# Designing a minibinder for Nicotiana nuclear transcription factor Y subunit B-3

Target, nuclear transcription factor Y subunit B-3: MADSDNESGGHNAGNEGSTREQDRFLPIANVSRIMKKALPANAKISKDAKETVQECVSEFISFITGEASDKCQREKRKTINGDDLLWAMTTLGFEEYVEPLKIYLAKYREMEG

Starting minibinder: MTEKEELINILDKLEEDAYEEAEEIVEELEEEGYEDAEEVEIIIAEAVSMFIKHLKKILENEQ

Predicted structure:
């Protein structure tokens, strides 16, 4: 599997994938720097800026869902709820988002109950 | 239209697409056998909205 699909193999594609796992704060740590480079300081701003923003959002989603799924697997559960996602966000360094989302989740659950 | 305004428009579209992406994530989880995944859609959609607001604020503050 890894030999012929090394370039397109998900976890080892281009070896940069393992670097991204090592830099789990990559989207957060670089958000301000990425946005500053996306400003019109050079000629390729519109193309690089679009790709950069798309990657930030896509990786944000992937980090949260993947970490939450890993937690559920370790607990041997086939349920995944809002608390699992909030745990993932705290673990990944998005804790500043967690308190407002806890309030939102509580309101959602109250309306469902 | 300025480049900053263009990036903000892109962020608005990404926010809209992320809501649809959250629905697709829930469908994939249900196909894998996960139950009670409705909260996943809700939390992902709201978290993405907060993240995009953060990105917009960074762009507006860079002037």

Every structure here, and every verdict on whether binding rises, falls or holds steady, comes from calculation rather than experiment.

1. What happens when the starting design receives E6->F, A18->Y and M50->W? Prediction: binding is greatly reduced. Beforehand, binder E6 forms a salt bridge with target K50, binder M50 lies against target Y97, P100 and L101, and binder A18 has no consistent partner. Phenylalanine cannot make that salt bridge, and three new aromatic rings may be hard to accommodate. The variant cannot be placed reliably on the target, however, so the cause remains open.

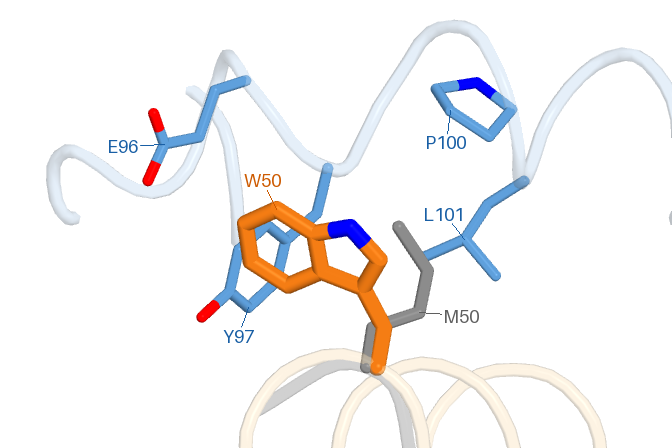
M50->W near target Y97, P100 and L101, with the variant overlaid on the earlier pose and the old side chain in gray, the new one in orange and target residues in blue. Here and below, any dashes link polar atoms that lie close in one sampled model; only those that persist from model to model count as bonds in the text.

2. How does the starting design respond to I10->Q, E39->W and H54->I? Prediction: the variant is strongly disfavored by the calculation. Binder I10 originally rests on target K50, and binder H54 hydrogen-bonds to target Y97. Binder E39 pairs with target R109 and hydrogen-bonds to the backbone of target G82. Removing these polar links could be costly, but there is no dependable model of the new complex to confirm it.

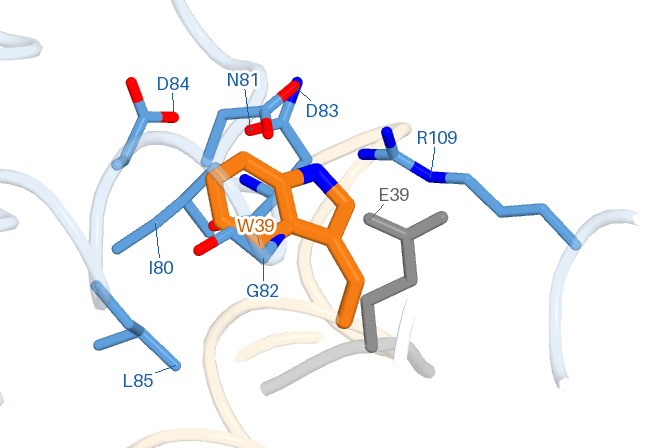
E39->W near target N81, G82 and R109, with the variant overlaid on the earlier pose.

3. What about I10->D, V40->A and M50->Y? Prediction: binding is essentially unchanged, and the starting design remains the working design. The new D10 only grazes target K50, and A40 gives up most of valine's contact with target I80 and L85. Binder Y50 keeps methionine's partners, target Y97, P100 and L101, so this patch appears able to accept an aromatic ring.

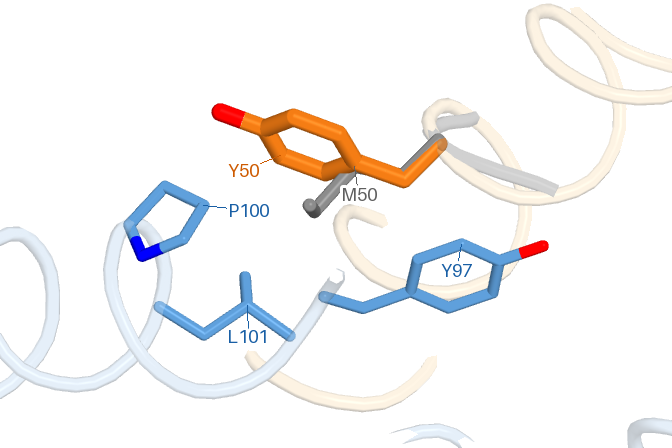
M50->Y with target Y97, P100 and L101.

4. Where do E3->Y, E21->L and E32->N lead? Prediction: binding is improved, and all three substitutions enter the working design. The binder shifts on the target. Its position 3 leaves target P40 and I45, with the tyrosine now hydrogen-bonding to target D48 and T52 and lying against A49. Position 21, previously without a steady partner, sets a leucine among target N30, V31, I34 and I61, a mostly nonpolar site that plausibly suits it better than glutamate. Position 32 loses a backbone hydrogen bond to target K78, while binder E6 gains hydrogen bonds to target S46. With so much moving, no single substitution can claim the gain.

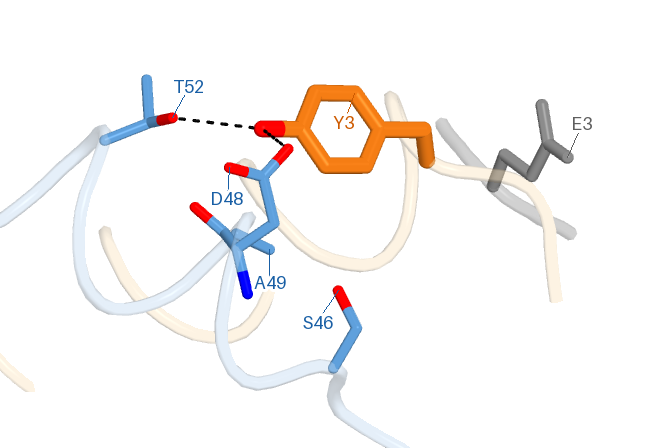
E3->Y with target D48, A49 and T52, the old binder overlaid on the new pose.

5. Do K13->S and L55->F make a difference? Prediction: binding stays about level, so neither is kept. Binder K13 lies along target A38, L39 and P40, whereas the short serine just brushes A38 and L39. Binder F55 meets target C56, as leucine does. The long lysine seems dispensable, and the larger ring finds no additional partner.

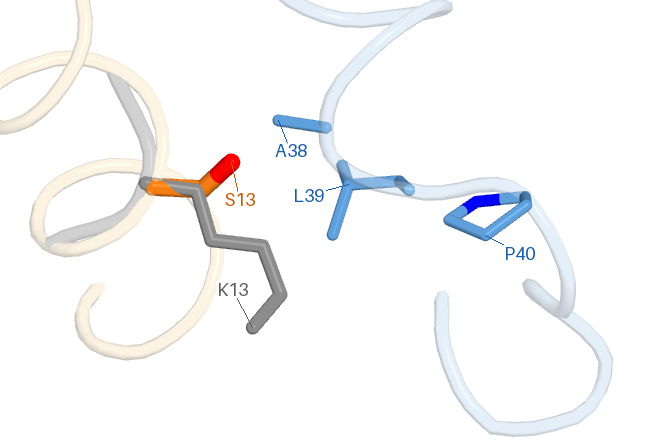
K13->S with target A38, L39 and P40.

6. What follows from E6->A, E24->D, E38->D and I42->M? Prediction: the set is expected to weaken binding. Alanine cannot reproduce binder E6's hydrogen bonds to the side chain and backbone of target S46. The shorter D24 retains a salt bridge with target R33 but loses N30. Binder D38 loses a hydrogen bond to target Y108 and sits near the like-charged target E112. Binder M42 extends its contact from target Y108 to Y104 and L105, which apparently does not offset the missing hydrogen bonds.

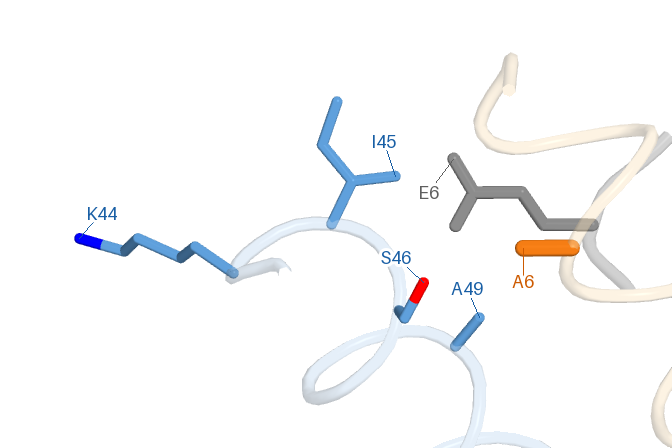
E6->A with target I45, S46 and A49.

7. How do D17->V and F51->H fare? Prediction: the pair is favored by the calculation and joins the working design. Binder V17 touches target A38 as well as I34, presenting a nonpolar side chain to a nonpolar surface where aspartate presents a charge. Binder H51 gives up target C56, stays against F60 and Y97, and adds a hydrogen bond to Y97, while binder H54 loses its own bond to that tyrosine. Either substitution, or both, could supply the benefit.

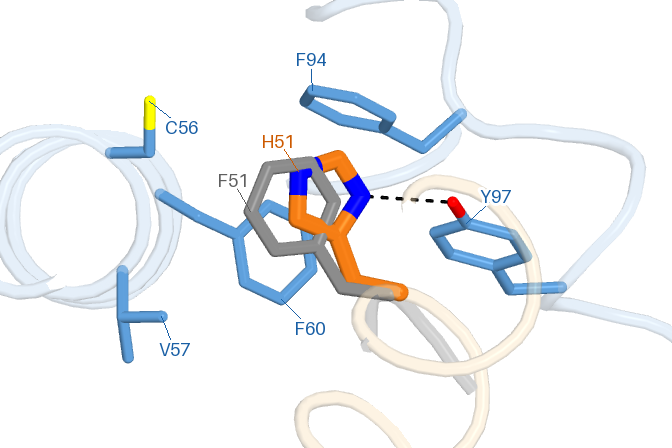
F51->H with target C56, F60 and Y97.

8. What is the effect of K13->A, L14->A, Y34->F and V48->T? Prediction: binding is improved, and the working design takes all four. Binder A13 touches target A38 in addition to L39, while A14 keeps target M35 but loses V57. Binder F34 retains tyrosine's contacts with target S69, C72, K78, T79 and I80, without the hydrogen bonds to S69. Binder T48 makes only faint contact with valine's partners, target F60 and I61. These losses do not themselves explain a gain. The smaller side chains may let the first helix settle differently, since binder V17 now reaches target M35, and binder L21 and E24 reach target L26.

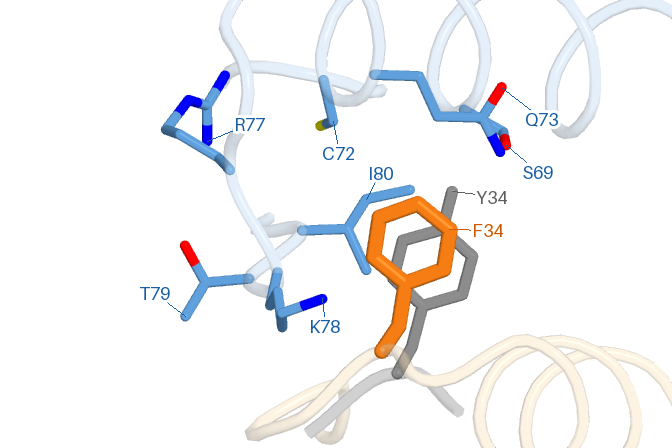
Y34->F with target S69, C72, K78, T79 and I80.

9. What comes of I25->T, I42->M, I43->Y and E46->W? Prediction: binding is reduced. Binder Y43 adds target G82 and L86 to its neighbors and hydrogen-bonds to R109, and binder W46 spreads from target Y104 onto L101 and L105. However, T25 loses target F25 and L26, M42 loses target Y104, and binder L29 parts from target T65 and I80. The extra contact on the second helix may fail to repay the nonpolar packing lost on the first.

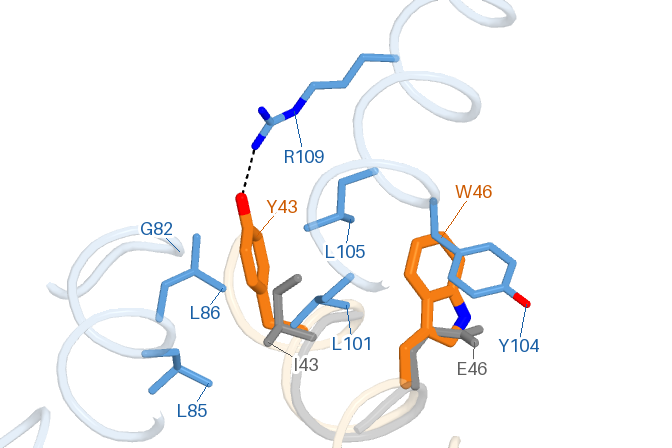
I43->Y and E46->W with target L85, L86, L101, Y104, L105 and R109.

10. Which way do E6->L and A37->S move the design? Prediction: binding falls sharply. Binder L6 lies against target S46 and A49 but cannot make glutamate's hydrogen bonds to S46. Binder S37, like the alanine it replaces, scarcely reaches target I80. The lost hydrogen bonds are the more visible explanation, although an effect of serine on the binder's loop cannot be excluded.

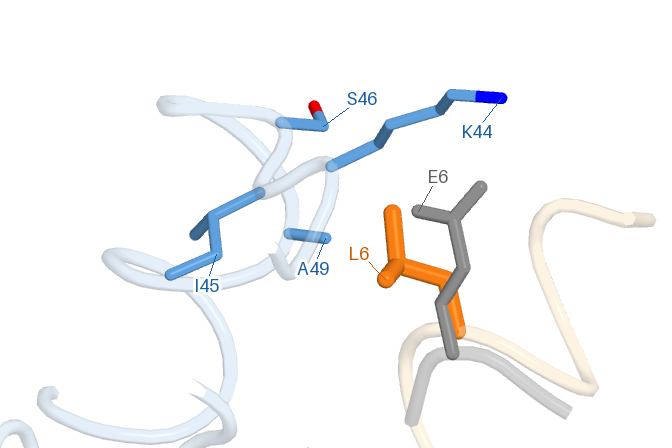
E6->L with target I45, S46 and A49.

11. What does the calculation make of L7->W, L11->Y, E20->I and E39->D? Prediction: they are strongly disfavored. Binder W7 keeps target T52 but loses A49, and Y11 has no steady contact where leucine meets target V53. Binder I20 gains firmer contact with target I34. Binder D39 preserves the salt bridge with target R109 but, being one carbon shorter, loses N81, Y108 and the hydrogen bond to G82. This suggests that reach matters at position 39 alongside charge, though the two aromatic residues may share the blame.

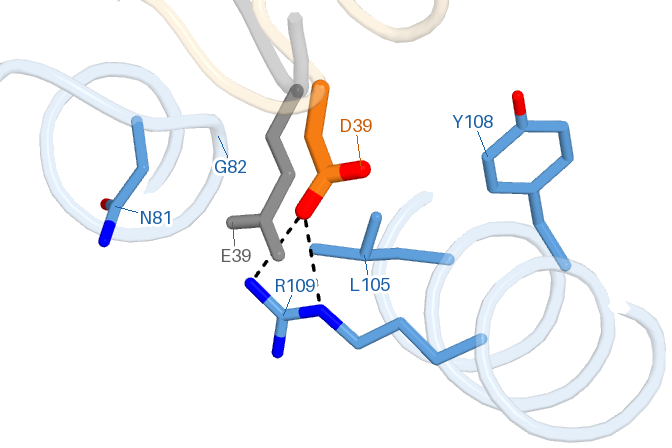
E39->D with target N81, G82, L105, Y108 and R109.

12. And E6->K with E46->L? Prediction: this pair is computed to weaken binding. Binder K6 hardly engages target S46 and A49, and glutamate's hydrogen bonds and contact with target I45 disappear. Binder L46 keeps target Y104 and adds L101. Lysine donates hydrogen bonds where glutamate accepts them, so the target's S46 site may need an acceptor specifically.

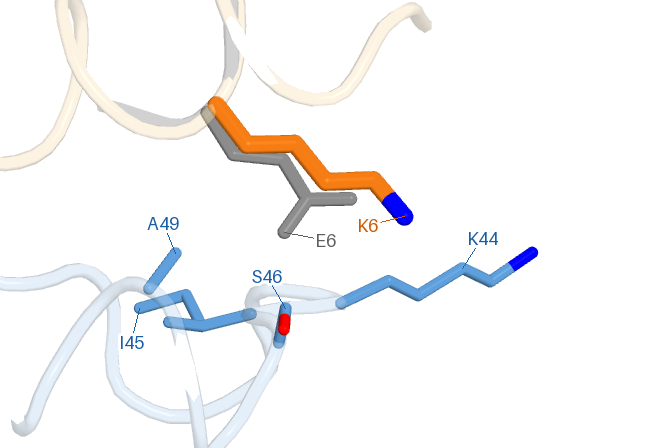
E6->K with target I45, S46 and A49.

13. How does the design take E6->G, F34->M, I42->L and A47->K? Prediction: binding is much reduced. No trustworthy placement emerges, so only the earlier contacts can guide us. Glycine removes the side chain that bonds to target S46, and methionine replaces the ring lying against target C72 and I80. Leucine reshapes the contact with target Y104 and Y108, while lysine brings a long, charged side chain to alanine's spot against target F60 and M89. Any of these might contribute.

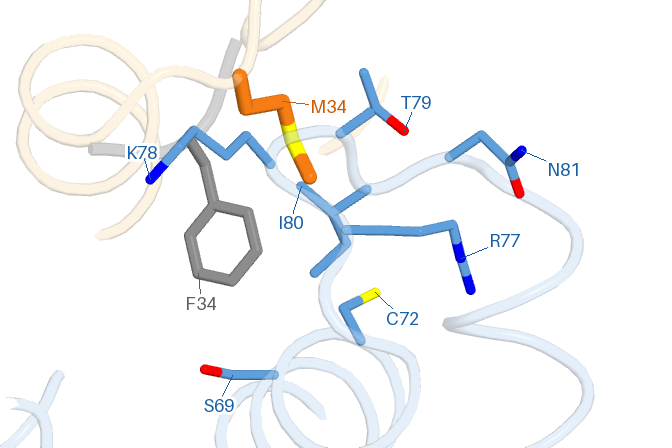
F34->M near target S69, C72, K78 and I80, with the variant overlaid on the earlier pose.

14. What results from L11->I, L21->E, I25->Y and E35->Q? Prediction: the calculation disfavors the variant by a wide margin. Binder E21 hydrogen-bonds to target S58 and the backbone of L26, but abandons leucine's contacts with V31 and I34. Binder Y25 keeps target I61 and gains S62 while losing F25, L26 and T65. Binder I11 loses target V53, and Q35 preserves the backbone hydrogen bond with target K78. The new polar links probably cannot repay the lost packing and the cost of placing a charge among nonpolar residues.

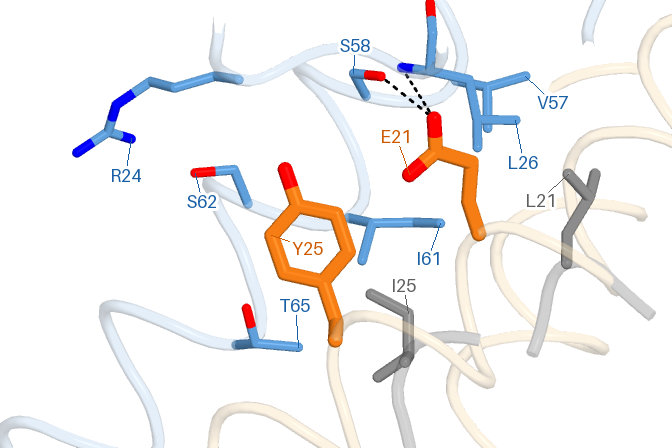
L21->E and I25->Y with target L26, V57, S58, I61 and S62.

15. What happens with E39->A, A47->G and H54->S? Prediction: there is a large drop in binding. Binder A39 forfeits both the salt bridge with target R109 and the hydrogen bond to G82. Binder G47 barely reaches target F60 and M89, and glycine also tends to destabilize a helix. Binder S54 still touches target Y97. New backbone hydrogen bonds from the binder's loop to target I80 appear insufficient to compensate.

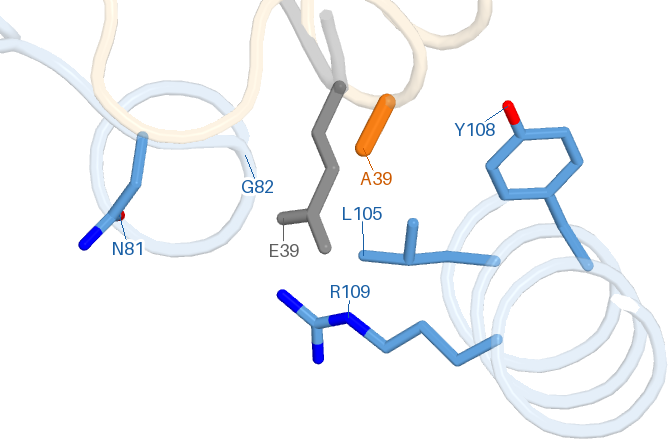
E39->A with target G82, L105, Y108 and R109.

16. How about A13->I, E28->D, G33->L and E39->K? Prediction: the combination is expected to weaken binding severely. Binder K39 puts a positive charge near target R109, turning an attraction into a likely repulsion, and loses the bond to G82. Binder I13 trades target A38 for M35, D28 loses target F25, and L33 gains packing and a backbone hydrogen bond with target I80. Binder E6 also loses its bonds to target S46, so the charge reversal may be only part of the cause.

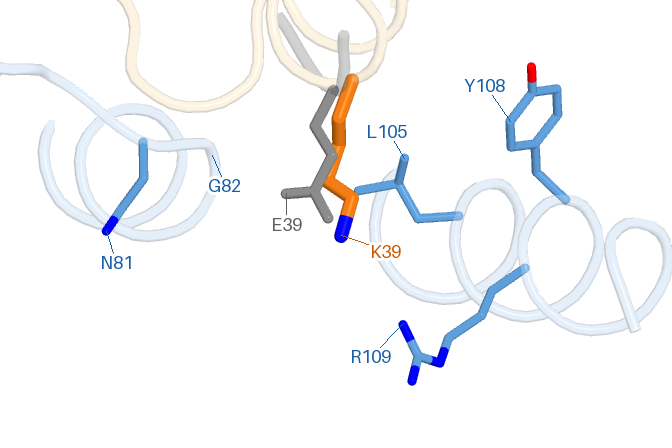
E39->K with target G82, L105 and R109.

17. Where do L7->N, E24->L, N32->D and M50->Q leave the design? Prediction: binding is substantially reduced. Binder L24 stays against target L26 and I34 but cannot form glutamate's hydrogen bond to N30 or salt bridge with R33. Binder N7 loses target T52 and nearly loses A49, while Q50 keeps target Y97 but loses P100 and L101. Binder D32 gains a salt bridge with target R24. The likely problem is mismatched chemistry, with polar groups at nonpolar sites and a leucine facing polar partners.

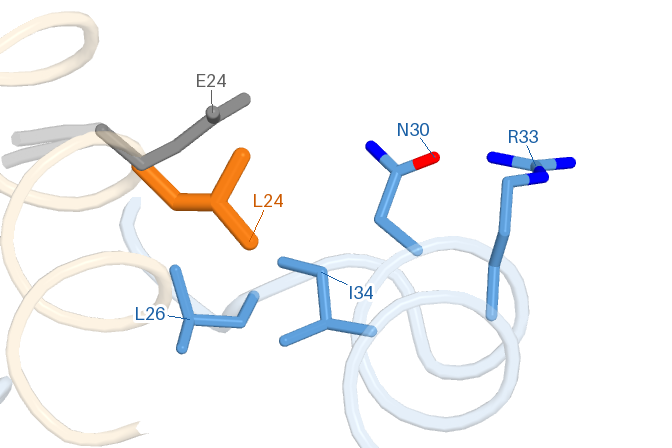
E24->L with target L26, N30, R33 and I34.

18. What do Y3->F, L7->Y and I25->F do? Prediction: the variant is heavily disfavored. Without the hydroxyl, binder F3 cannot hydrogen-bond to target D48 and has no steady contact. Binder Y7 keeps target A49 and T52 and adds V53. At binder position 25, phenylalanine retains only target I61, losing F25, L26 and T65, and binder L21 also loses target L26 and I61. The ring may fit this site less well than isoleucine, although its effect cannot be separated from the other two substitutions.

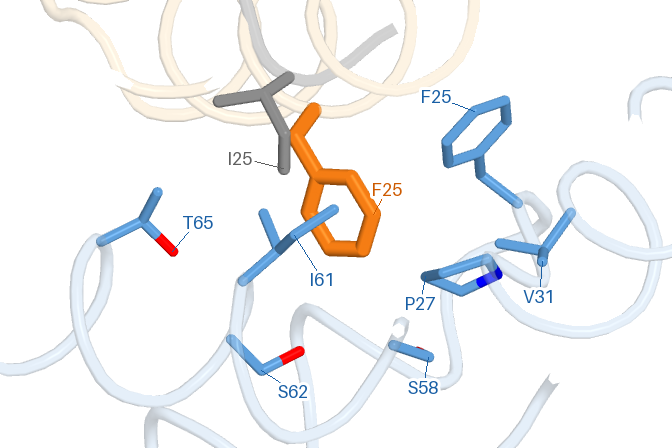
I25->F with target F25, I61 and T65.

The best design overall is variant 8, which carries E3->Y, K13->A, L14->A, D17->V, E21->L, E32->N, Y34->F, V48->T and F51->H. Its interface is modelled with confidence, and its predicted binding is far stronger than that of the starting design.

Final minibinder: MTYKEELINILDAAEEVAYELAEEIVEELEENGFEDAEEVEIIIAEATSMHIKHLKKILENEQ

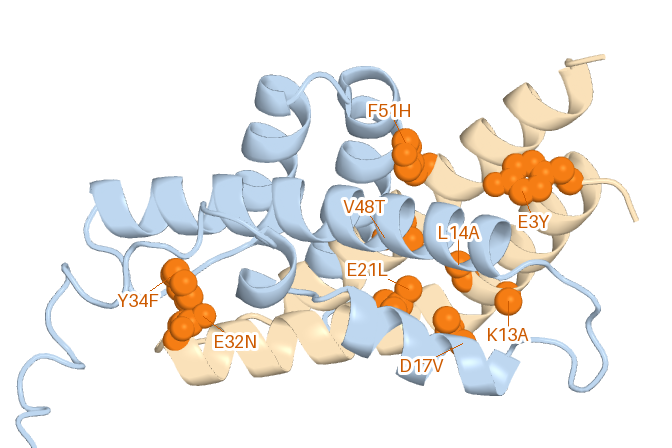
The whole final complex, with the target in pale blue, the binder in pale orange and the side chains that differ from the start as orange spheres.

What does this target want from a binder? Since substitutions always come in groups, the preferences at individual positions are inferences. The predictions favor two helices with closely fitted nonpolar side chains. On the binder's first helix, L7 and I10 cover the area around target A49, small residues suit positions 13 and 14, and V17, L21 and I25 follow a surface formed by target F25, L26, V31, I34, M35 and I61. In the binder's loop, F34 supplies a ring against target C72 and I80. On its second helix, I43 and I44 meet target L85, the small A47 fits against target F60 and M89, and M50 lies on target Y97, P100 and L101, where tyrosine also appears tolerated.

The predictions also favor well-placed polar groups. The best supported are binder E6, which hydrogen-bonds to target S46, and binder E39, which reaches both target R109 and the G82 backbone: every variant replacing either has reduced predicted binding. Binder Y3 bonding to target D48, E24 to target N30 and R33, and H51 to target Y97 complete the pattern.

The changes to avoid, by these calculations, are shortening or reversing the charge of binder E39, removing the acceptor at binder position 6, putting a charge at 21 or 47, and placing aromatic rings at 7, 11 or 25. Added bulk or a new hydrogen bond is unlikely to improve predicted binding when it displaces packing that already fits.